Designing a minibinder against an NlpC/P60 protein

How do you grip a surface where polar loops run between aromatic rings? Hydroxyls and backbone groups need partners to replace the water they lose, while rings offer faces for nonpolar contact. That is the problem at this site on an NlpC/P60 domain-containing protein from Bacillaceae.

Here is the target: MATAEAIKSEAVYGDGSNVPVVEVGNKWIGNSVYVFGGGRNQSDIARGRFDCSSFVHWAFNQVGVNLGPLTGTSTETLKHKGTAVSVSEMKPGDIVFFDTYKIDGHVGIYVGDGKFIGAQSSTGVAIADMTTGYWKKTFNGRVKRIIN

And here is our 73-residue starting binder: QSEEEKEEEKIKKAIEIAKKIVRRLDLVGDDAFKEGMAEIRKKLGHKLSKDELFYVLMTAMELVYAEEEAARQ

The predicted pose of the binder on its target:
Amino acid sequence: MATAEAIKSEAVYGDGSNVPVVEVGNKWIGNSVYVFGGGRNQSDIARGRFDCSSFVHWAFNQVGVNLGPLTGTSTETLKHKGTAVSVSEMKPGDIVFFDTYKIDGHVGIYVGDGKFIGAQSSTGVAIADMTTGYWKKTFNGRVKRIIN
Amino acid sequence: QSEEEKEEEKIKKAIEIAKKIVRRLDLVGDDAFKEGMAEIRKKLGHKLSKDELFYVLMTAMELVYAEEEAARQ
């Protein structure tokens, strides 16, 4: 089954070029585990142990963007990064927030077509549909653009 | 059976219990999370740490809503 390779190529800019920040995490799909508080040291990262905010920090770091100290990273620190973008204008690479166990309790990276990549507790790193189900119900409309 | 495998089975069973609670109470969002934590602590708080309870409930909520979406197809 070639689904993981197809997923790696889904996000593009309007000109058809790939968006690297949405692609770097593809290797972790099916190869990671959610660990609350994980992903804040190199051993965790090497083993694919992330929580939602550490995965986002890691992905941006892979493309040369430092979102602050790794050990201090949380959804609270990430919601202050970049600039606010309306839901209607969100594009691949924007980070998106969800009201789960708390307001802004979960964060992921928008990959286009109503989907995001993130570390979810049920799956580890995976692409999830934010237009239906749990993620639709918890999406709070906060969208932050870090890379223009 | 290793100690790690026993812990994994404990968590899997806890998730199944939590899924029943989530379905019964129709839990979603942060207010429902607080109610769900109160319920799951009554059933599992003597077996699980606070972090384990968080993980179990978060996972149960994600799974139940994924299952309910699939059933509507």

Every structure and binding outcome here is a computer prediction, not a measurement. Each trial mutates the binder and is compared with the baseline, the best design so far.

Trial 1. We change Asp30 to Ser in helix 2 and Glu62 to Pro in helix 3, and the predicted effect is strongly negative. In the baseline, Asp30 makes a backbone hydrogen bond with target Thr100 and touches Lys102. Glu62 hydrogen-bonds to the backbones and hydroxyls of target Ser121 and Ser122, against Tyr134 and Trp135. The variant cannot be placed reliably. Proline lacks the carboxylate and may kink the helix, but we cannot separate the mutations.

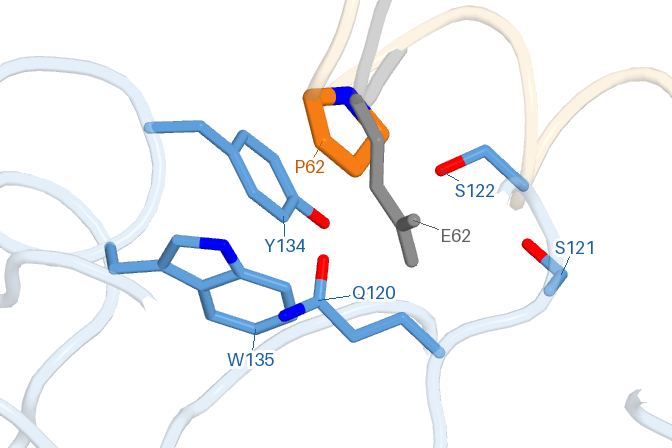
Glu62 to Pro near target Ser121, Ser122, Tyr134 and Trp135, with the old side chain gray, the new orange and target residues blue. Here and below, any dashes link polar atoms that lie close in one sampled model; the text follows the consensus of the predictions, so the two can differ.

Trial 2. Glu62 to Ala, alone, is predicted to weaken binding greatly. Again no dependable pose emerges. Alanine suits a helix, so the likely cause is the missing carboxylate and its bonds to the target's serines.

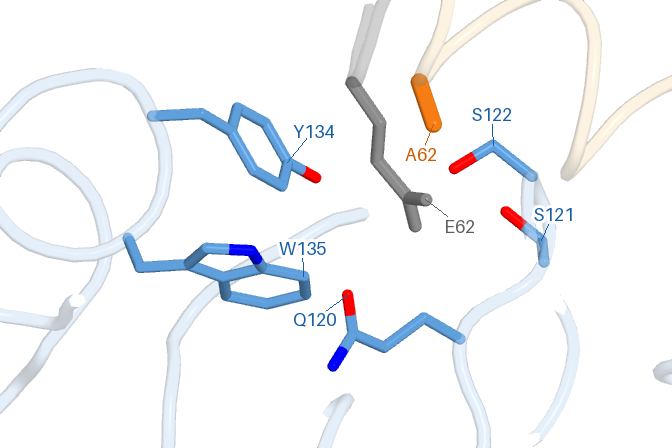
Glu62 to Ala, with target Gln120, Ser121, Ser122, Tyr134 and Trp135.

Trial 3. With Glu62 to Gly and Glu69 to Asp, both in helix 3, predicted affinity is far lower. Glu69 normally hydrogen-bonds to target Thr132 and the Gly133 backbone. The variant's placement is uncertain, and since losing Glu62 could explain everything, we learn little about the shorter acid at 69.

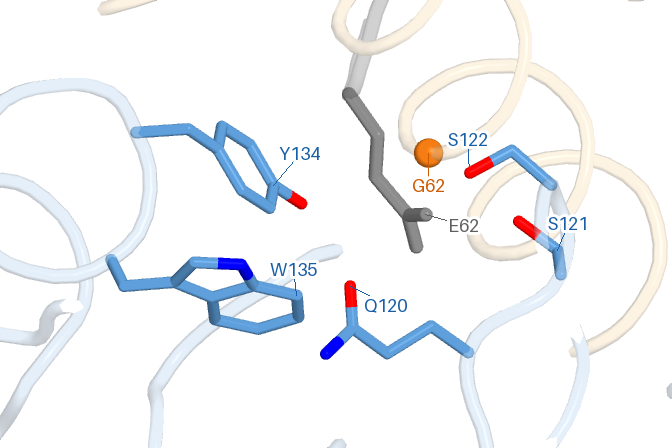
Glu62 to Gly beside target Ser121, Ser122, Tyr134 and Trp135.

Trial 4. We pair Tyr55 to Leu, also in helix 3, with Glu62 to His; the modelled interaction gets much weaker. Tyr55 rests against target Ser121 in the baseline, but the variant yields no trustworthy complex. Histidine can hydrogen-bond, yet has neither glutamate's shape nor its charge. Leucine's share is unknown.

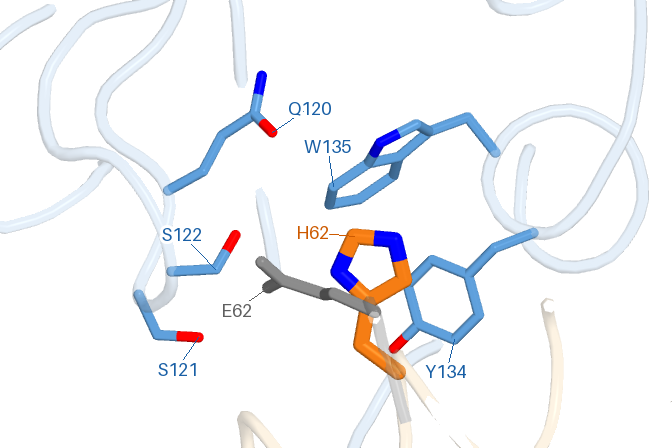
Glu62 to His, with target Ser121, Ser122, Tyr134 and Trp135.

Trial 5. Lys13 to Glu in helix 1, together with Met61 to Val in helix 3, is predicted to strengthen binding. Neither residue at 13 keeps contact with the target, and valine touches target Tyr134 as methionine does. Glu62 loses that ring, but a binder loop engages: Asp26 forms a salt bridge with target Lys137, and the backbones of Leu27 and Gly29 hydrogen-bond to Tyr134 and Thr100. Perhaps the smaller valine lets the loop settle, though neither mutation is isolated. Both enter the baseline.

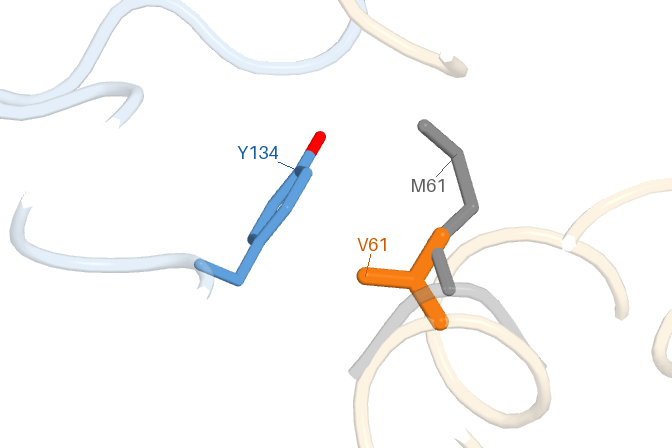
Met61 to Val beside target Tyr134.

Trial 6. For Tyr55 to Ile, the predicted effect is negative. The side chain trades target Ser121 for Tyr34 and Phe36, while the backbones of binder Leu27 and Asp30 lose hydrogen bonds to target Tyr134 and Tyr101. The new nonpolar contact may come at the price of shifting the binder.

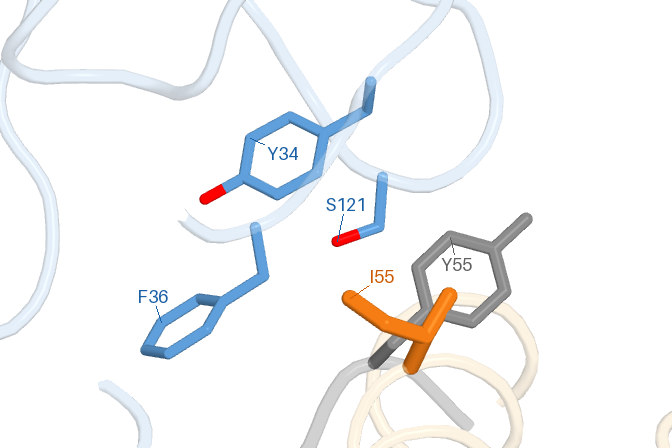
Tyr55 to Ile, with target Tyr34, Phe36 and Ser121.

Trial 7. Asp26 to Asn, in the binder loop, is predicted to destabilize the complex severely. The amide keeps aspartate's size but lacks the charge that pairs with target Lys137. That may be the cause, although without a credible pose we cannot tell.

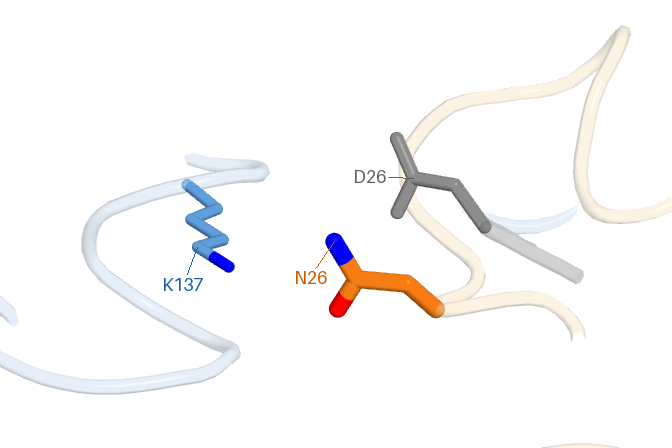
Asp26 to Asn near target Lys137.

Trial 8. Combine Asp30 to Trp with Glu62 to Thr, and predicted affinity is much lower. In this baseline Asp30 shares a backbone hydrogen bond with target Tyr101, while Glu62 still holds the serines. The variant finds no convincing placement. Threonine is probably too short to replace glutamate, leaving tryptophan's own effect unresolved.

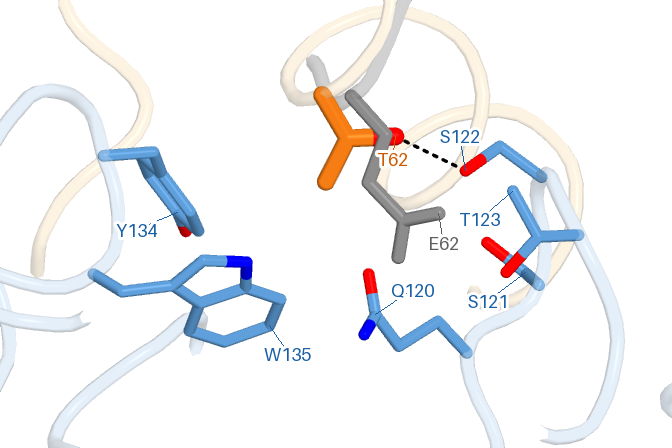
Glu62 to Thr among target Gln120, Ser121, Ser122, Thr123, Tyr134 and Trp135.

Trial 9. With Phe54 to Met in helix 3, the modelled interaction gets stronger. Both side chains meet target Tyr101, but flexible methionine may fit the ring more easily. Binder Asp30 returns to target Thr100 and Lys102, and Met58 reaches target Tyr34. The Leu27 and Gly29 hydrogen bonds disappear, as does the Asp26 salt bridge, so that bridge is not always needed. Met54 joins the baseline.

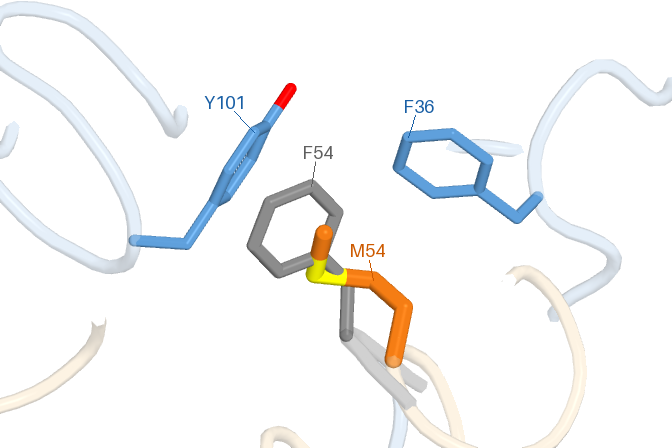
Phe54 to Met, with target Phe36 and Tyr101.

Trial 10. Leu63 to Ser, in helix 3, is predicted to weaken binding. Leucine lies against target Ser122, which serine only grazes. Binder Met54 gains target Phe36, but Asp30 loses its bond to Thr100. Removing nonpolar bulk may loosen the helix's seating.

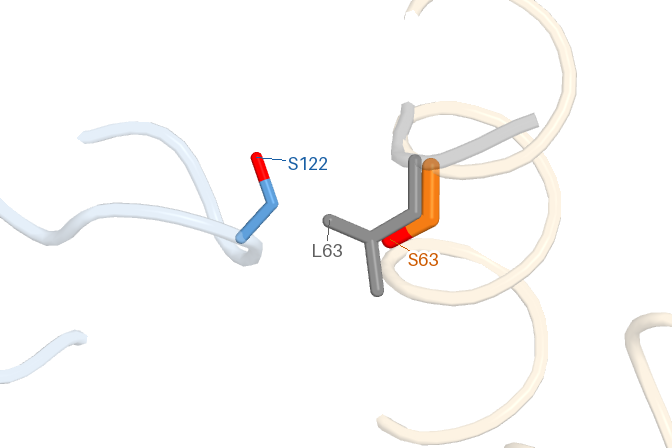
Leu63 to Ser beside target Ser122.

Trial 11. Next is Gly29 to His in the loop, where the predicted effect is negative. Glycine skims target Asp99 and Thr100; histidine makes no lasting contact. Binder Asp51 and Met54 pick up target Phe36, but Asp30 lets go of Thr100 and Lys102. This turn may need glycine's small size or backbone freedom.

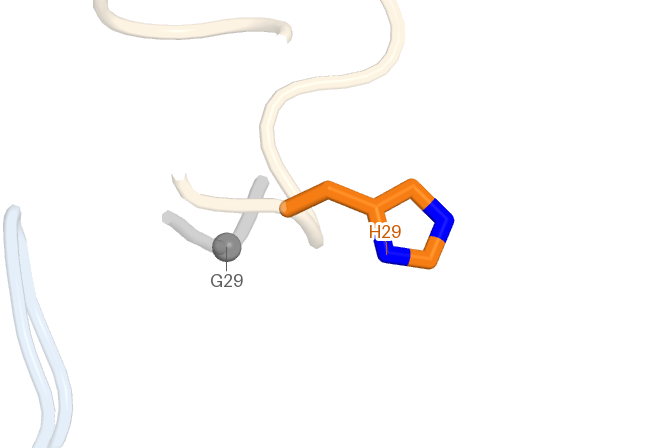
Gly29 to His, with the old binder laid onto the new pose and no target residue close enough to draw.

Trial 12. Glu62 to Lys with Glu69 to Tyr is predicted to destabilize the complex greatly. The acids normally hydrogen-bond to the target's serines and Thr132, respectively, and the variant's pose is unreliable. Lysine puts a donor where backbone NH groups probably want an acceptor, but tyrosine may contribute too.

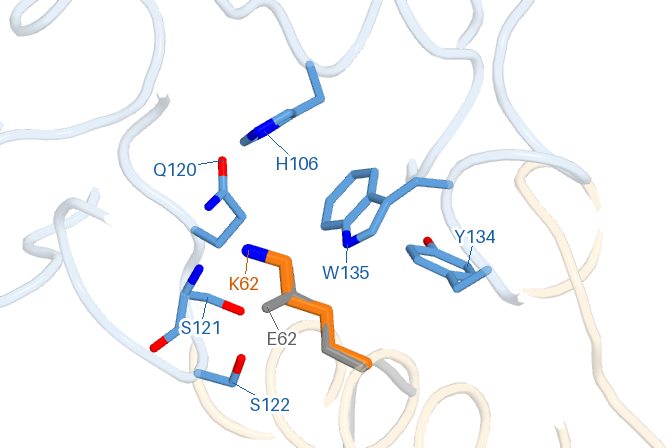
Glu62 to Lys, laid onto the earlier design's pose, with target His106, Gln120, Ser121, Ser122, Tyr134 and Trp135.

Trial 13. Back in the loop, Leu27 to Tyr leaves predicted affinity lower. Either side chain merely brushes target Tyr134, and binder Asp30 loses its bond to Thr100. The larger ring may disturb the loop without adding useful contact.

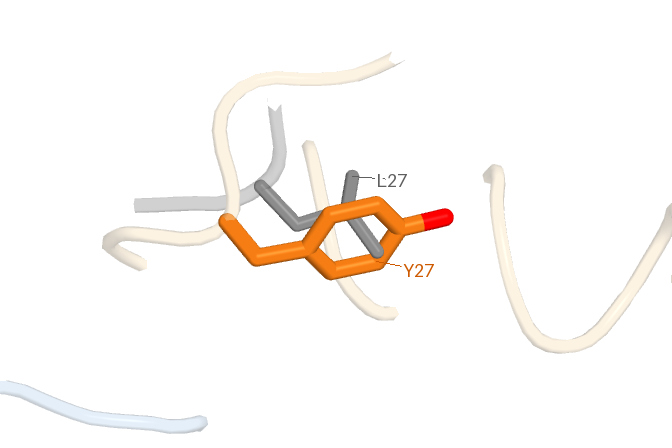
Leu27 to Tyr, with no target residue close enough to draw.

Trial 14. Asp30 to Pro is predicted to stabilize the complex. Aspartate touches target Lys102 and bonds through its backbone to Thr100. Proline gives up that bond but nestles against Asp99, Tyr101, Lys102 and Ile103, while binder Met58 leaves Tyr101. Proline often suits the beginning of a helix, and here it plausibly combines rigidity with a broader fit. We carry it into the baseline.

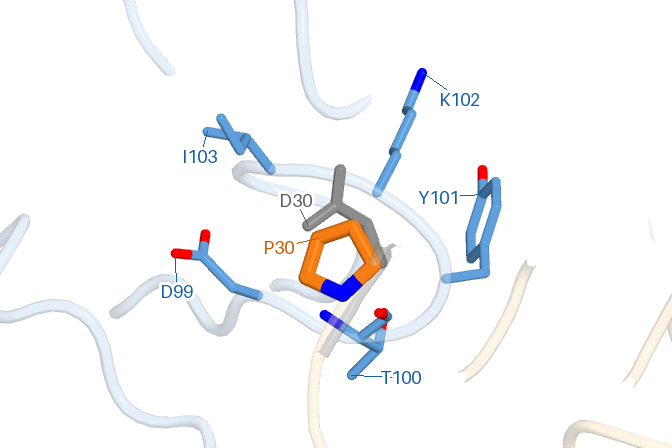
Asp30 to Pro, with target Asp99, Thr100, Tyr101, Lys102 and Ile103.

Trial 15. With Tyr55 to Ser, predicted affinity is essentially unchanged. Tyrosine contacts target Tyr34 and hydrogen-bonds to the Ser121 backbone; serine hardly reaches Phe36. Binder Thr59 and Glu62 also lose bonds to Ser121, but the loop contacts of Asp26, Leu27 and Gly29 return, perhaps compensating. So the ring looks dispensable, though the baseline keeps it.

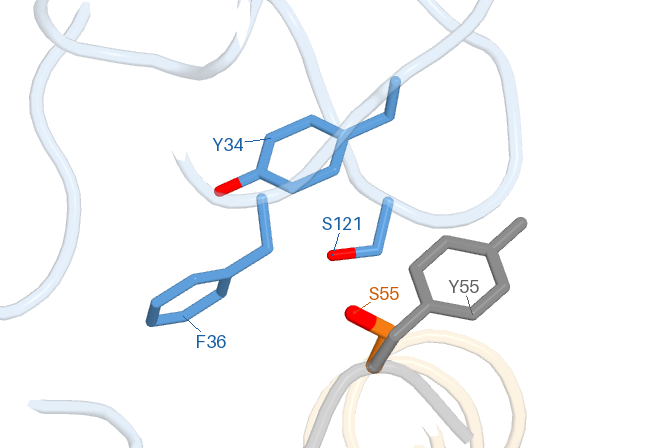
Tyr55 to Ser near target Tyr34, Phe36 and Ser121.

Trial 16. We try Glu62 to Asp, and the modelled interaction gets far weaker. Aspartate still hydrogen-bonds to both target serines, but loses contact with Gln120, Tyr134 and Trp135. Binder Tyr55 and Met58 leave target Tyr34, despite new contacts from Leu27, Val28 and Phe33. Charge alone seems insufficient: glutamate's extra methylene probably lets it reach the serines while lying against the rings.

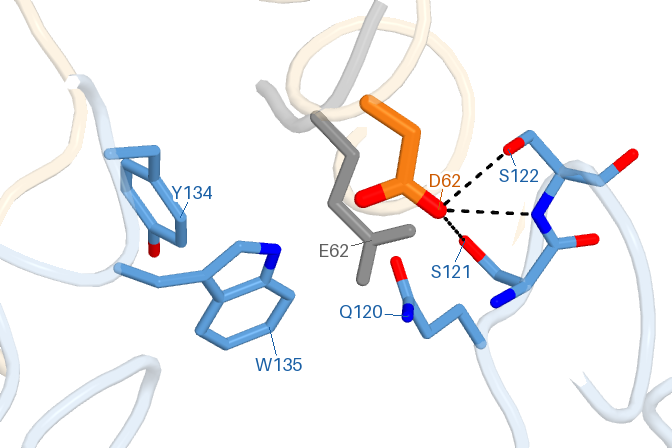
Glu62 to Asp, with target Gln120, Ser121, Ser122, Tyr134 and Trp135.

Trial 17. For Leu63 to Ile, the predicted effect is neutral. Isoleucine only grazes target Ser122, just as serine does, so that contact cannot explain their different outcomes. Nonpolar bulk may matter more. Leucine stays.

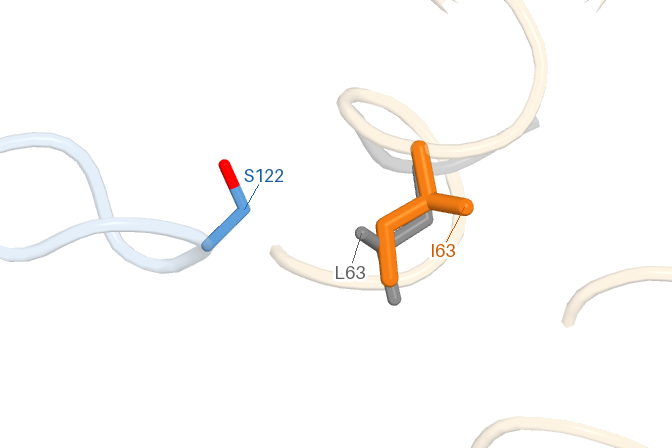
Leu63 to Ile beside target Ser122.

The best design comes from trial 14 and carries Lys13 to Glu, Asp30 to Pro, Phe54 to Met and Met61 to Val. Its interface is modelled with confidence, and its predicted affinity is far higher than at the start.

Here is its sequence: QSEEEKEEEKIKEAIEIAKKIVRRLDLVGPDAFKEGMAEIRKKLGHKLSKDELMYVLMTAVELVYAEEEAARQ

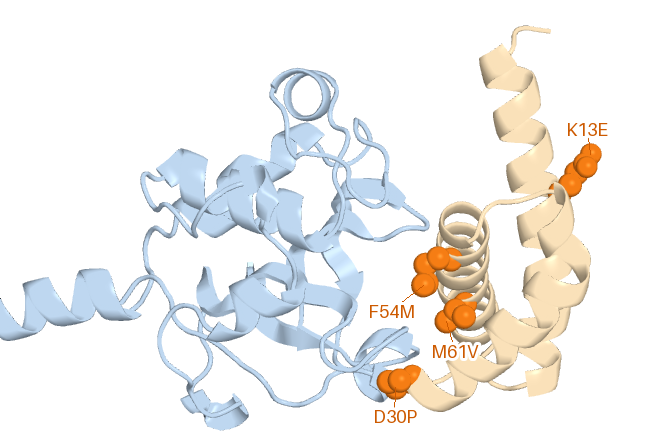
The final complex, with the target pale blue, the binder pale orange and side chains that differ from the start as orange spheres.

So what does this target want? Above all, the predictions favor glutamate at binder position 62, bonding to target Ser121 and Ser122 beside Tyr134 and Trp135; even aspartate is a poor substitute. They favor proline at 30 against the target loop from Asp99 to Ile103, methionine at 54 against Tyr101, and a bulky aliphatic residue at 63. Valine at 61 fits against Tyr134, though it is tested only alongside Glu13.

The modelled interface also uses binder Val28, Phe33, Met58, Thr59, Tyr65 and Glu69, whose individual importance remains untested. Position 55 accepts tyrosine or serine, each tried here with a better result than isoleucine gives on an earlier baseline. Finally, the predictions argue against serine at 63 and against disturbing the binder loop with asparagine at 26, tyrosine at 27 or histidine at 29.